# Fitting a minibinder to an endonuclease

A tyrosine sits amid the hydrophobic side chains of this site, offering both a ring to pack against and a hydroxyl for hydrogen bonding. It belongs to our target, an endonuclease from the Microgenomates group.

Target: MRCTNPVCNKNFEVVPYLAKTRKFCTAHCAISFIGRQTTSPKAAKSKPGIRQDIDSNICFYSTWEANVARVFNLIGLRWEYAPKIFDLGEHTYRPDFYLPDDDLFIEVKNFMGKYSLERDKLFRQKYPKVKLEILARPEYEKIKLDYALLIERWES

Starting minibinder, 87 residues: MSRYLSIMEVLSFFAGGFQLVLDEAGNNEELKKFIIRVINLPNMIKFLKRKADPILERIKKGEITFDEGVKEFHESVKEGLKKFKNQ

Structure prediction before any mutation:
Amino acid sequence: MRCTNPVCNKNFEVVPYLAKTRKFCTAHCAISFIGRQTTSPKAAKSKPGIRQDIDSNICFYSTWEANVARVFNLIGLRWEYAPKIFDLGEHTYRPDFYLPDDDLFIEVKNFMGKYSLERDKLFRQKYPKVKLEILARPEYEKIKLDYALLIERWES
Amino acid sequence: MSRYLSIMEVLSFFAGGFQLVLDEAGNNEELKKFIIRVINLPNMIKFLKRKADPILERIKKGEITFDEGVKEFHESVKEGLKKFKNQ
């Protein structure tokens, strides 16, 4: 079973009676995810939750992911939210989106820290044929400039 | 032979089309917002997709360059807008 915290994504084993209720690999990972759902200044971009205008069955991790999904919907790109987990050894990696018509994974990433850069390097080495694009802050700001006016429920 | 379009290339391609449609409102930002939210965003999207999708496929197949595709798209959108106005 996989940890619900998208930053962690560790594989872990759980006894059957806990499988319905256990969502995180450790208590620390659960606390970290729950803390990011709060409205602190740094967590404002990470407002996780369901967006009824997009899909009642998807809990988006952040406003950026929700807005990107809205842009995909606007122009009619088919997308799946975080459907595949890649094994990287000690960790797993679950990109934010898959576009099936393009066979393309997309990661929406506010900040590329040392860990994120090393993970990306490892991913490219292990899965050289898999297409993955990173939408970092410059890419996201361009999308916002071009599309926010067109999207009624755009989240600032 | 086949060319992958990055997501930013696809989004930029459509953004140009949306801008051409919005240019019909001139420089009035309030009218642009009104057109988008009140008049008919789904029909604007359908209009643009009908023109964009074949051109994007030709770019992906390597039959035309991205810049050639943008030119064709803009010409097609402008021509369609003229026909729409003449009704």
């Amino acid at each position: 079973m996989r940890c619900t915290n998208p930053v962690c994504n560790k594989n872990f084993e759980v006894v059957p009676y806990l499988a319905k209720t256990r969502k995180f690999c450790t208590a620390h990972c659960a606390i970290s995810f729950i803390g990011r759902q709060t409205t602190s200044p740094k967590a404002a971009k990470s407002k996780p939750g369901i967006r009824q205008d997009i899909d009642s069955n998807i809990c988006f991790y952040s406003t950026w992911e929700a807005n990107v999904a809205r842009v995909f919907n606007l122009i009619g790109l088919r997308w799946e939210y975080a459907p595949k987990i890649f094994d990287l050894g000690e960790h797993t990696y679950r990109p934010d989106f898959y576009l099936p018509d393009d066979d393309l994974f997309i990661e929406v990433k506010n900040f590329m820290g040392k860990y994120s850069l090393e993970r990306d390097k490892l991913f490219r080495q292990k899965y050289p044929k898999v297409k993955l694009e990173i939408l970092a802050r410059p890419e996201y700001e361009k999308i916002k400039l071009d599309y926010a006016l067109l999207i009624e429920r755009w989240e600032s | 032979m086949s060319r992958y379009l990055s997501i930013m290339e696809v989004l930029s391609f459509f953004a140009g089309g949306f801008q051409l449609v919005l240019d019909e409102a001139g420089n009035n930002e309030e009218l642009k917002k009104f057109i988008i939210r009140v008049i008919n965003l789904p029909n604007m999207i359908k209009f643009l997709k009908r023109k964009a999708d074949p051109i994007l496929e030709r770019i992906k197949k390597g039959e035309i360059t991205f810049d050639e595709g943008v030119k064709e798209f803009h010409e097609s959108v402008k021509e369609g807008l003229k026909k729409f106005k003449n009704q």

Nobody has measured binding here, and every structure and outcome is a computed prediction.

That tyrosine is the target's Tyr147, and the binder's first helix lies against it. Each candidate mutates the parent, the best design so far, and only an improvement is carried forward. Mutated residues are always the binder's, and the partners they touch are the target's.

## The flanking helices

Ile45, in the third helix, rests against the target's Leu74. Would you say isoleucine 45 to alanine pushes affinity up or down? Neither, by the prediction. Alanine hardly reaches Leu74, which suggests this contact is dispensable.

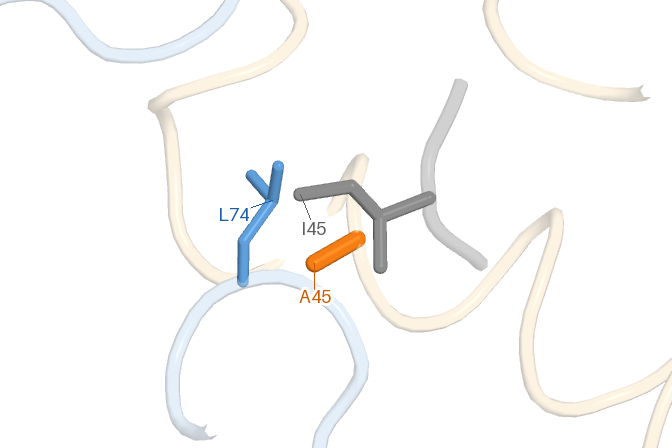
Isoleucine 45 to alanine beside Leu74, with the old side chain gray, the new one orange and the target's residues blue. These views use one predicted model apiece and draw its polar contacts as dashes; the discussion ignores those that don't recur across predictions.

Lys33, in the second helix, grazes the target's Leu149. Would lysine 33 to arginine cost the binder its grip? No, its predicted grip stays about the same. Arginine keeps the charge and finds no lasting partner.

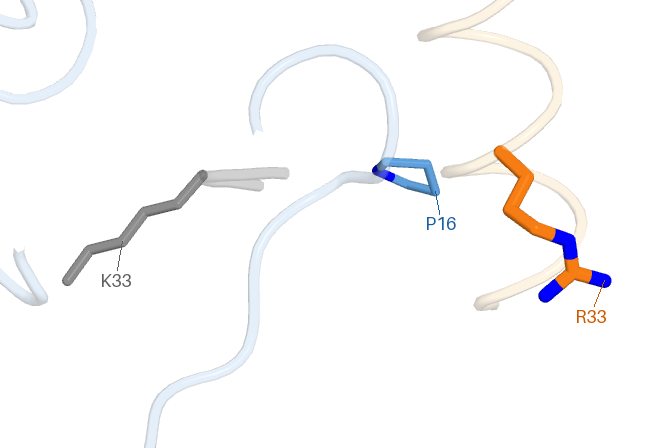
Lysine 33 to arginine near the target's Pro16, with the old binder laid onto the new pose.

## The first helix and the loop before it

Ile7 packs against the target's Phe72, Ile106 and Glu133, with a backbone hydrogen bond to Glu133. Is binding worse or better with isoleucine 7 to tryptophan? Far worse, the model predicts. Tryptophan additionally reaches Val68, Leu135 and Ile143, but the binder's Phe18 loses the target's Leu74 and Ile75. The bulky ring may unseat the helix, so extra local contacts need not mean a better fit.

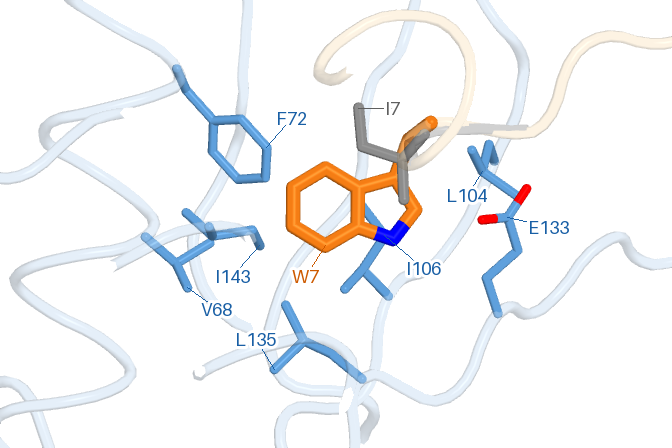
Isoleucine 7 to tryptophan among the target's Val68, Phe72, Ile106, Glu133, Leu135 and Ile143.

Leu5, in the loop, only brushes the target's Glu133. Which way does leucine 5 to histidine push affinity? Down, in the prediction. Histidine brushes Glu133 too, but the binder's Tyr4 loses the target's Lys131, and its Leu11 and Phe18 lose Ile75, although Ile7 gains Leu99. Perhaps this loop helps position the helix.

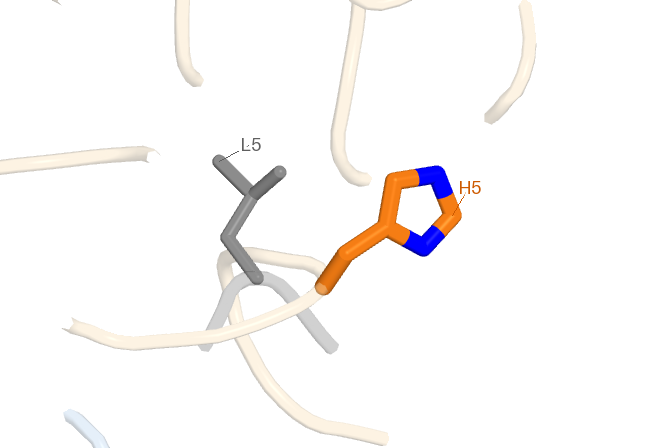
Leucine 5 to histidine, with no target residue close enough to draw.

Leu11 nestles among the target's Val71, Ile75, Ile143 and Tyr147, its backbone hydrogen-bonded to that tyrosine. Would leucine 11 to valine loosen the binder's hold? No, the computed hold is much the same. The shorter valine keeps only the Tyr147 interactions, and the contacts don't explain why that costs so little.

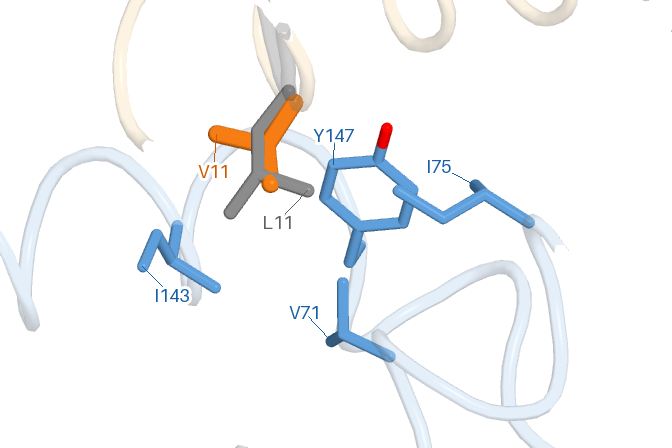
Leucine 11 to valine, facing the target's Val71, Ile75, Ile143 and Tyr147.

Leu11 therefore remains in that hydrophobic pocket. Is binding worse or better with leucine 11 to phenylalanine? Predicted binding is better, and this candidate becomes the parent. Phenylalanine keeps all of leucine's partners and adds the target's Phe72, probably because its larger, flat ring fills the pocket more completely.

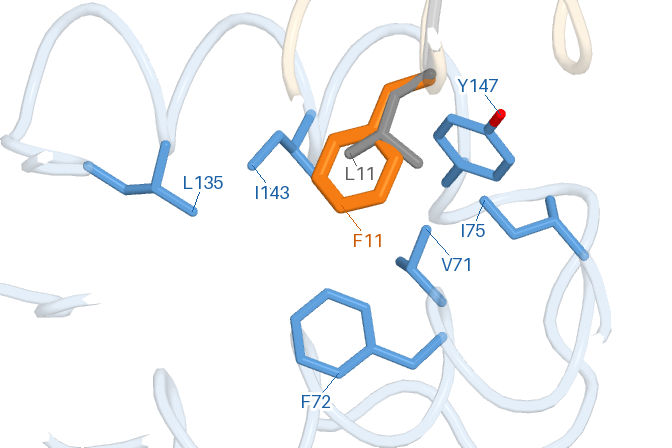
Leucine 11 to phenylalanine among the target's Val71, Phe72, Ile75, Ile143 and Tyr147.

One turn along, Phe14 leans on the target's Ile75. Do you expect phenylalanine 14 to arginine to raise or lower affinity? It raises predicted affinity, and the parent now carries Arg14 alongside Phe11. Arginine also lies against Ile75, as its long hydrocarbon stem allows, so the contacts leave the gain unexplained.

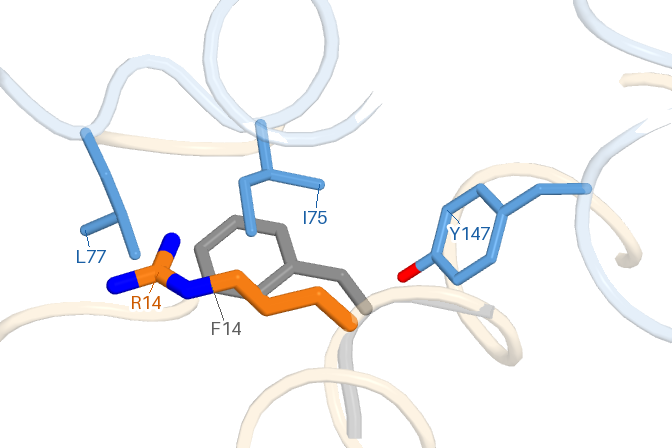
Phenylalanine 14 to arginine near the target's Ile75, Leu77 and Tyr147.

Ser6, in the loop, skims the target's Glu133, while Phe18, in the helix, meets Leu74, Ile75 and Leu150. Would a candidate combining serine 6 to tyrosine with phenylalanine 18 to methionine lose grip? Yes, its predicted grip loosens greatly. The model cannot place this binder with confidence, so we have no contacts to read and cannot blame either mutation alone.

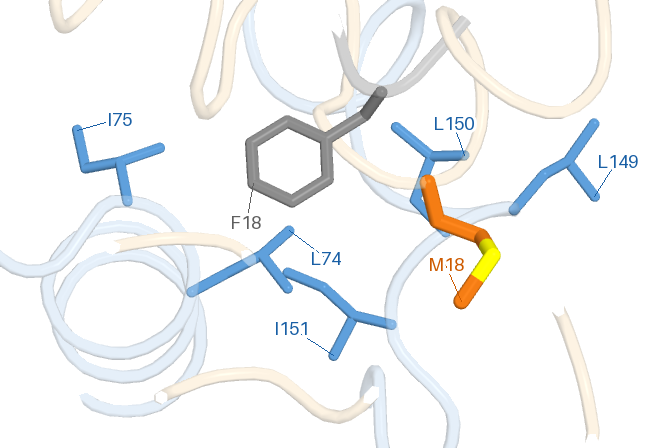
Phenylalanine 18 to methionine near the target's Leu74, Ile75 and Leu150, with the candidate laid onto the parent's pose.

## The rim of the hydrophobic patch

Arg50, in the third helix, has no stable contact with the target. Is binding worse or better with arginine 50 to glutamate? Neither, as modelled. Glutamate finds no partner either, which probably explains why reversing the charge matters little.

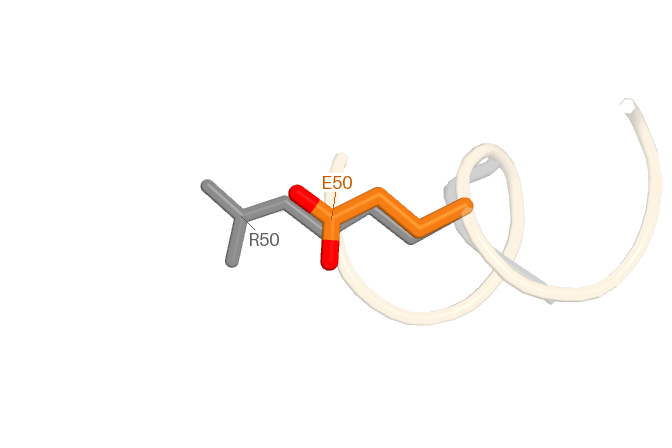
Arginine 50 to glutamate, with no target residue near enough to show.

Asn40, in the second helix, hydrogen-bonds to the backbone of the target's Leu150, while Leu56, in the third, lacks a regular partner. Where do asparagine 40 to glutamine and leucine 56 to lysine together send affinity? Up, by the prediction, and both enter the parent. The longer Gln40 keeps the hydrogen bond and reaches Leu74, and Lys56 forms a salt bridge with Asp102, though the binder's Phe18 leaves Leu74 and Ile75. Either mutation, or both, could account for the gain.

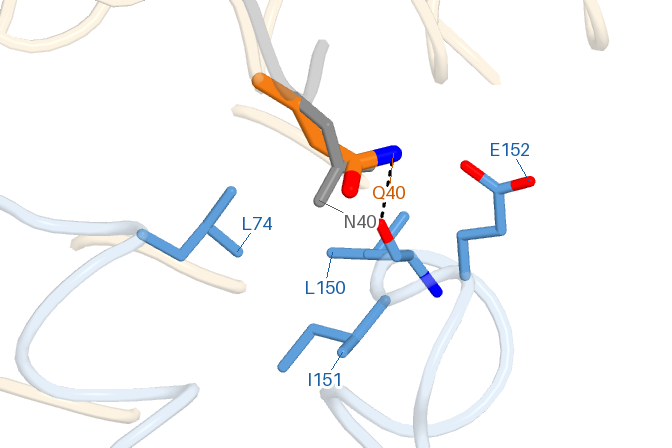
Asparagine 40 to glutamine beside the target's Leu74, Leu150, Ile151 and Glu152.

Ile36, in the second helix, presses on the target's Leu150. Would isoleucine 36 to leucine weaken the grip? No, the modelled grip is about the same. Leucine, equally large and oily, still meets Leu150, although the binder's Gln40 slips off Leu74.

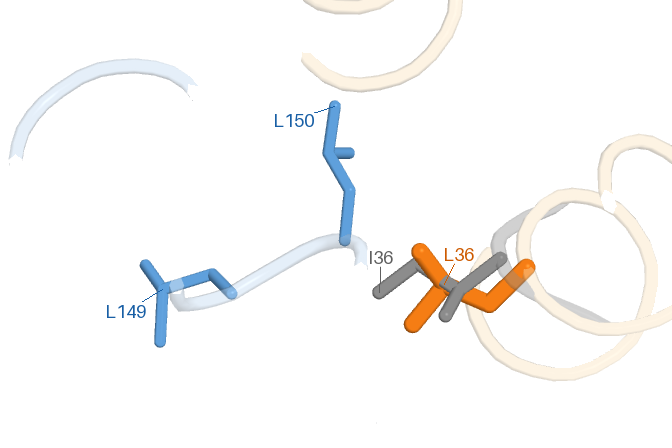
Isoleucine 36 to leucine beside the target's Leu149 and Leu150.

Phe18 now packs against just the target's Leu150. Does binding fare worse or better with phenylalanine 18 to tyrosine? Neither, in the model. The new ring also touches Tyr147, while the binder's Ile36 gains Leu149 and its Gln40 hydrogen-bonds to the backbone of Glu152. These additions bring no evident benefit.

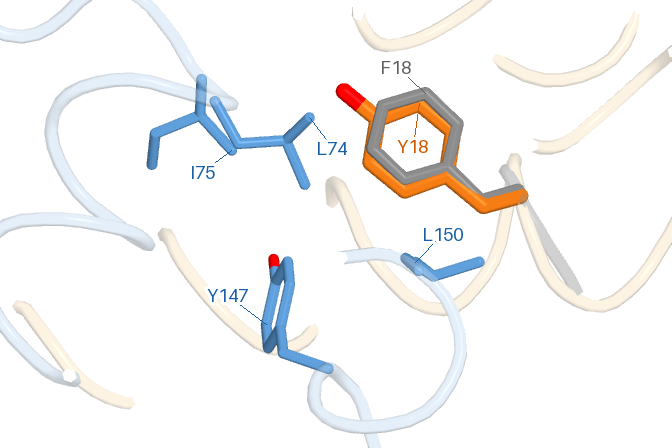
Phenylalanine 18 to tyrosine near the target's Leu74, Ile75, Tyr147 and Leu150.

Gln40 touches the target's Leu74 and hydrogen-bonds to the Leu150 backbone. In your view, does glutamine 40 to aspartate move affinity up or down? Far down, the model predicts. Aspartate holds no lasting contact, and the binder's Ile39 loses Leu150, though Phe18 regains Leu74. Asparagine and glutamine can both donate a hydrogen bond to a backbone carbonyl. Charged aspartate cannot, which is a likely reason for the drop.

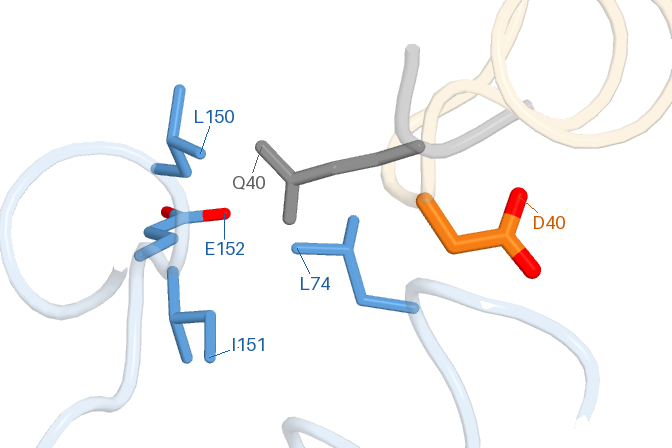
Glutamine 40 to aspartate beside the target's Leu74, Leu150, Ile151 and Glu152.

## The first helix and its neighbours

In this parent, Arg14 both packs against the target's Ile75 and hydrogen-bonds to its backbone. Would the reversal, arginine 14 to phenylalanine, cost any grip? No, the predicted grip is about the same, so Arg14 stays. Phenylalanine keeps only the packing. Elsewhere, the binder's Ile7 gains Phe72 and its Lys56 loses the salt bridge. Arginine's earlier advantage may depend on the surrounding sequence.

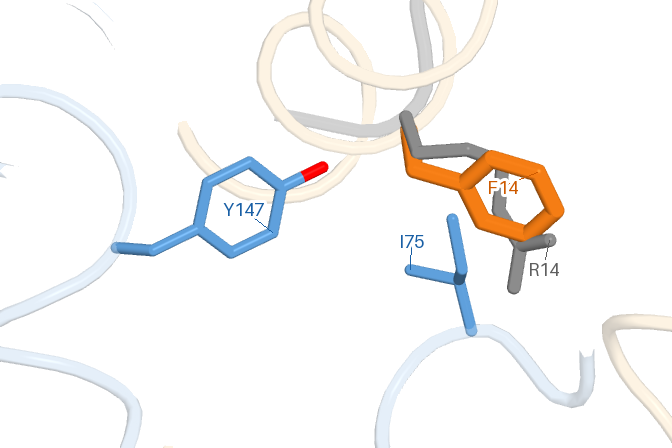
Arginine 14 to phenylalanine beside the target's Ile75 and Tyr147.

Ile7 now sits on the target's strand residues Ile106 and Glu133. Is binding worse or better with isoleucine 7 to valine? Predicted binding is essentially unchanged. Valine preserves both contacts and the backbone hydrogen bond, suggesting that a compact, branched side chain is enough here.

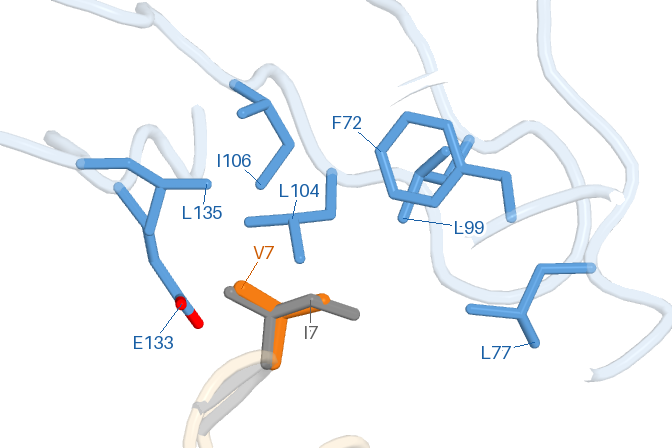
Isoleucine 7 to valine among the target's Phe72, Leu99, Ile106 and Glu133.

Met8, in the first helix, lies among the target's Leu135, Glu139, Lys142 and Ile143, while Gln40 links Leu74 and Leu150. Would methionine 8 to leucine with glutamine 40 to glutamate loosen the hold? Yes, the predicted hold is far weaker, and no reliable placement emerges. Glutamate, like aspartate, lacks the amide donor, but losing the flexible methionine could also be responsible.

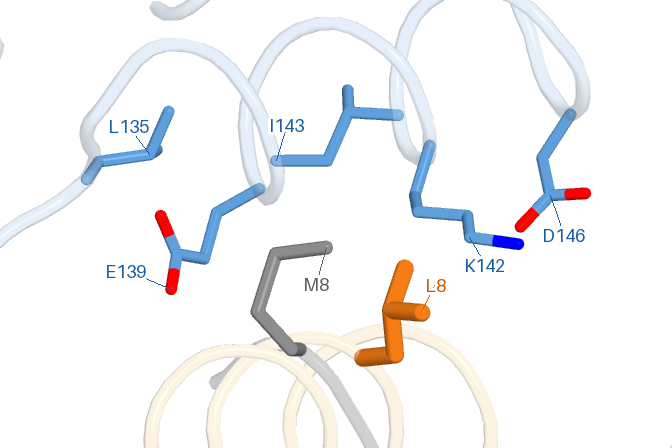
Methionine 8 to leucine among the target's Leu135, Glu139, Lys142 and Ile143.

## The whole interface

The best design combines leucine 11 to phenylalanine, phenylalanine 14 to arginine, asparagine 40 to glutamine and leucine 56 to lysine. Its interface is confidently modelled, and its predicted binding is far better than the starting design's.

Final sequence: MSRYLSIMEVFSFRAGGFQLVLDEAGNNEELKKFIIRVIQLPNMIKFLKRKADPIKERIKKGEITFDEGVKEFHESVKEGLKKFKNQ

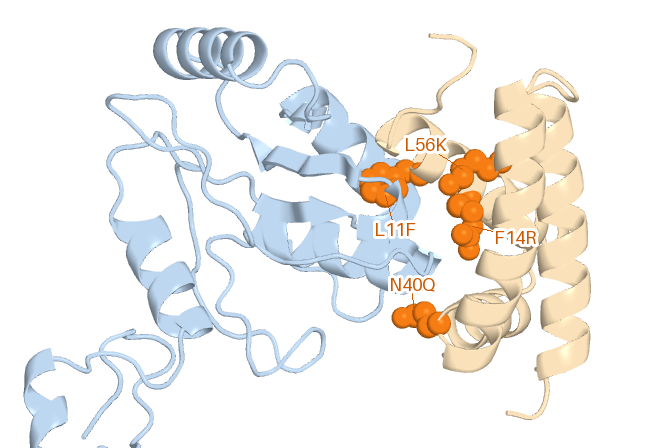
The final complex, with the target pale blue, the binder pale orange and the side chains that differ from the start as orange spheres.

So what does this target want? The predictions favor a helix laid across its hydrophobic patch, with backbone hydrogen bonds from the binder's Ile7 to Glu133 and from its Phe11 and Ala15 to Tyr147. They favor phenylalanine at binder position 11 and isoleucine or valine at 7. Met8 packs broadly, though its importance is not tested alone.

Around that core, they favor an amide at binder position 40, facing the target's Leu150 backbone. They accept phenylalanine or tyrosine at 18, isoleucine or leucine at 36 and, in the final setting, arginine or phenylalanine at 14. Lys56 can pair with the target's Asp102, with uncertain benefit, while positions 33, 45 and 50 tolerate the mutations tried.

The predictions argue against tryptophan at 7, histidine at 5 and aspartate at 40, and against pairing Tyr6 with Met18 or Leu8 with Glu40 in the binder.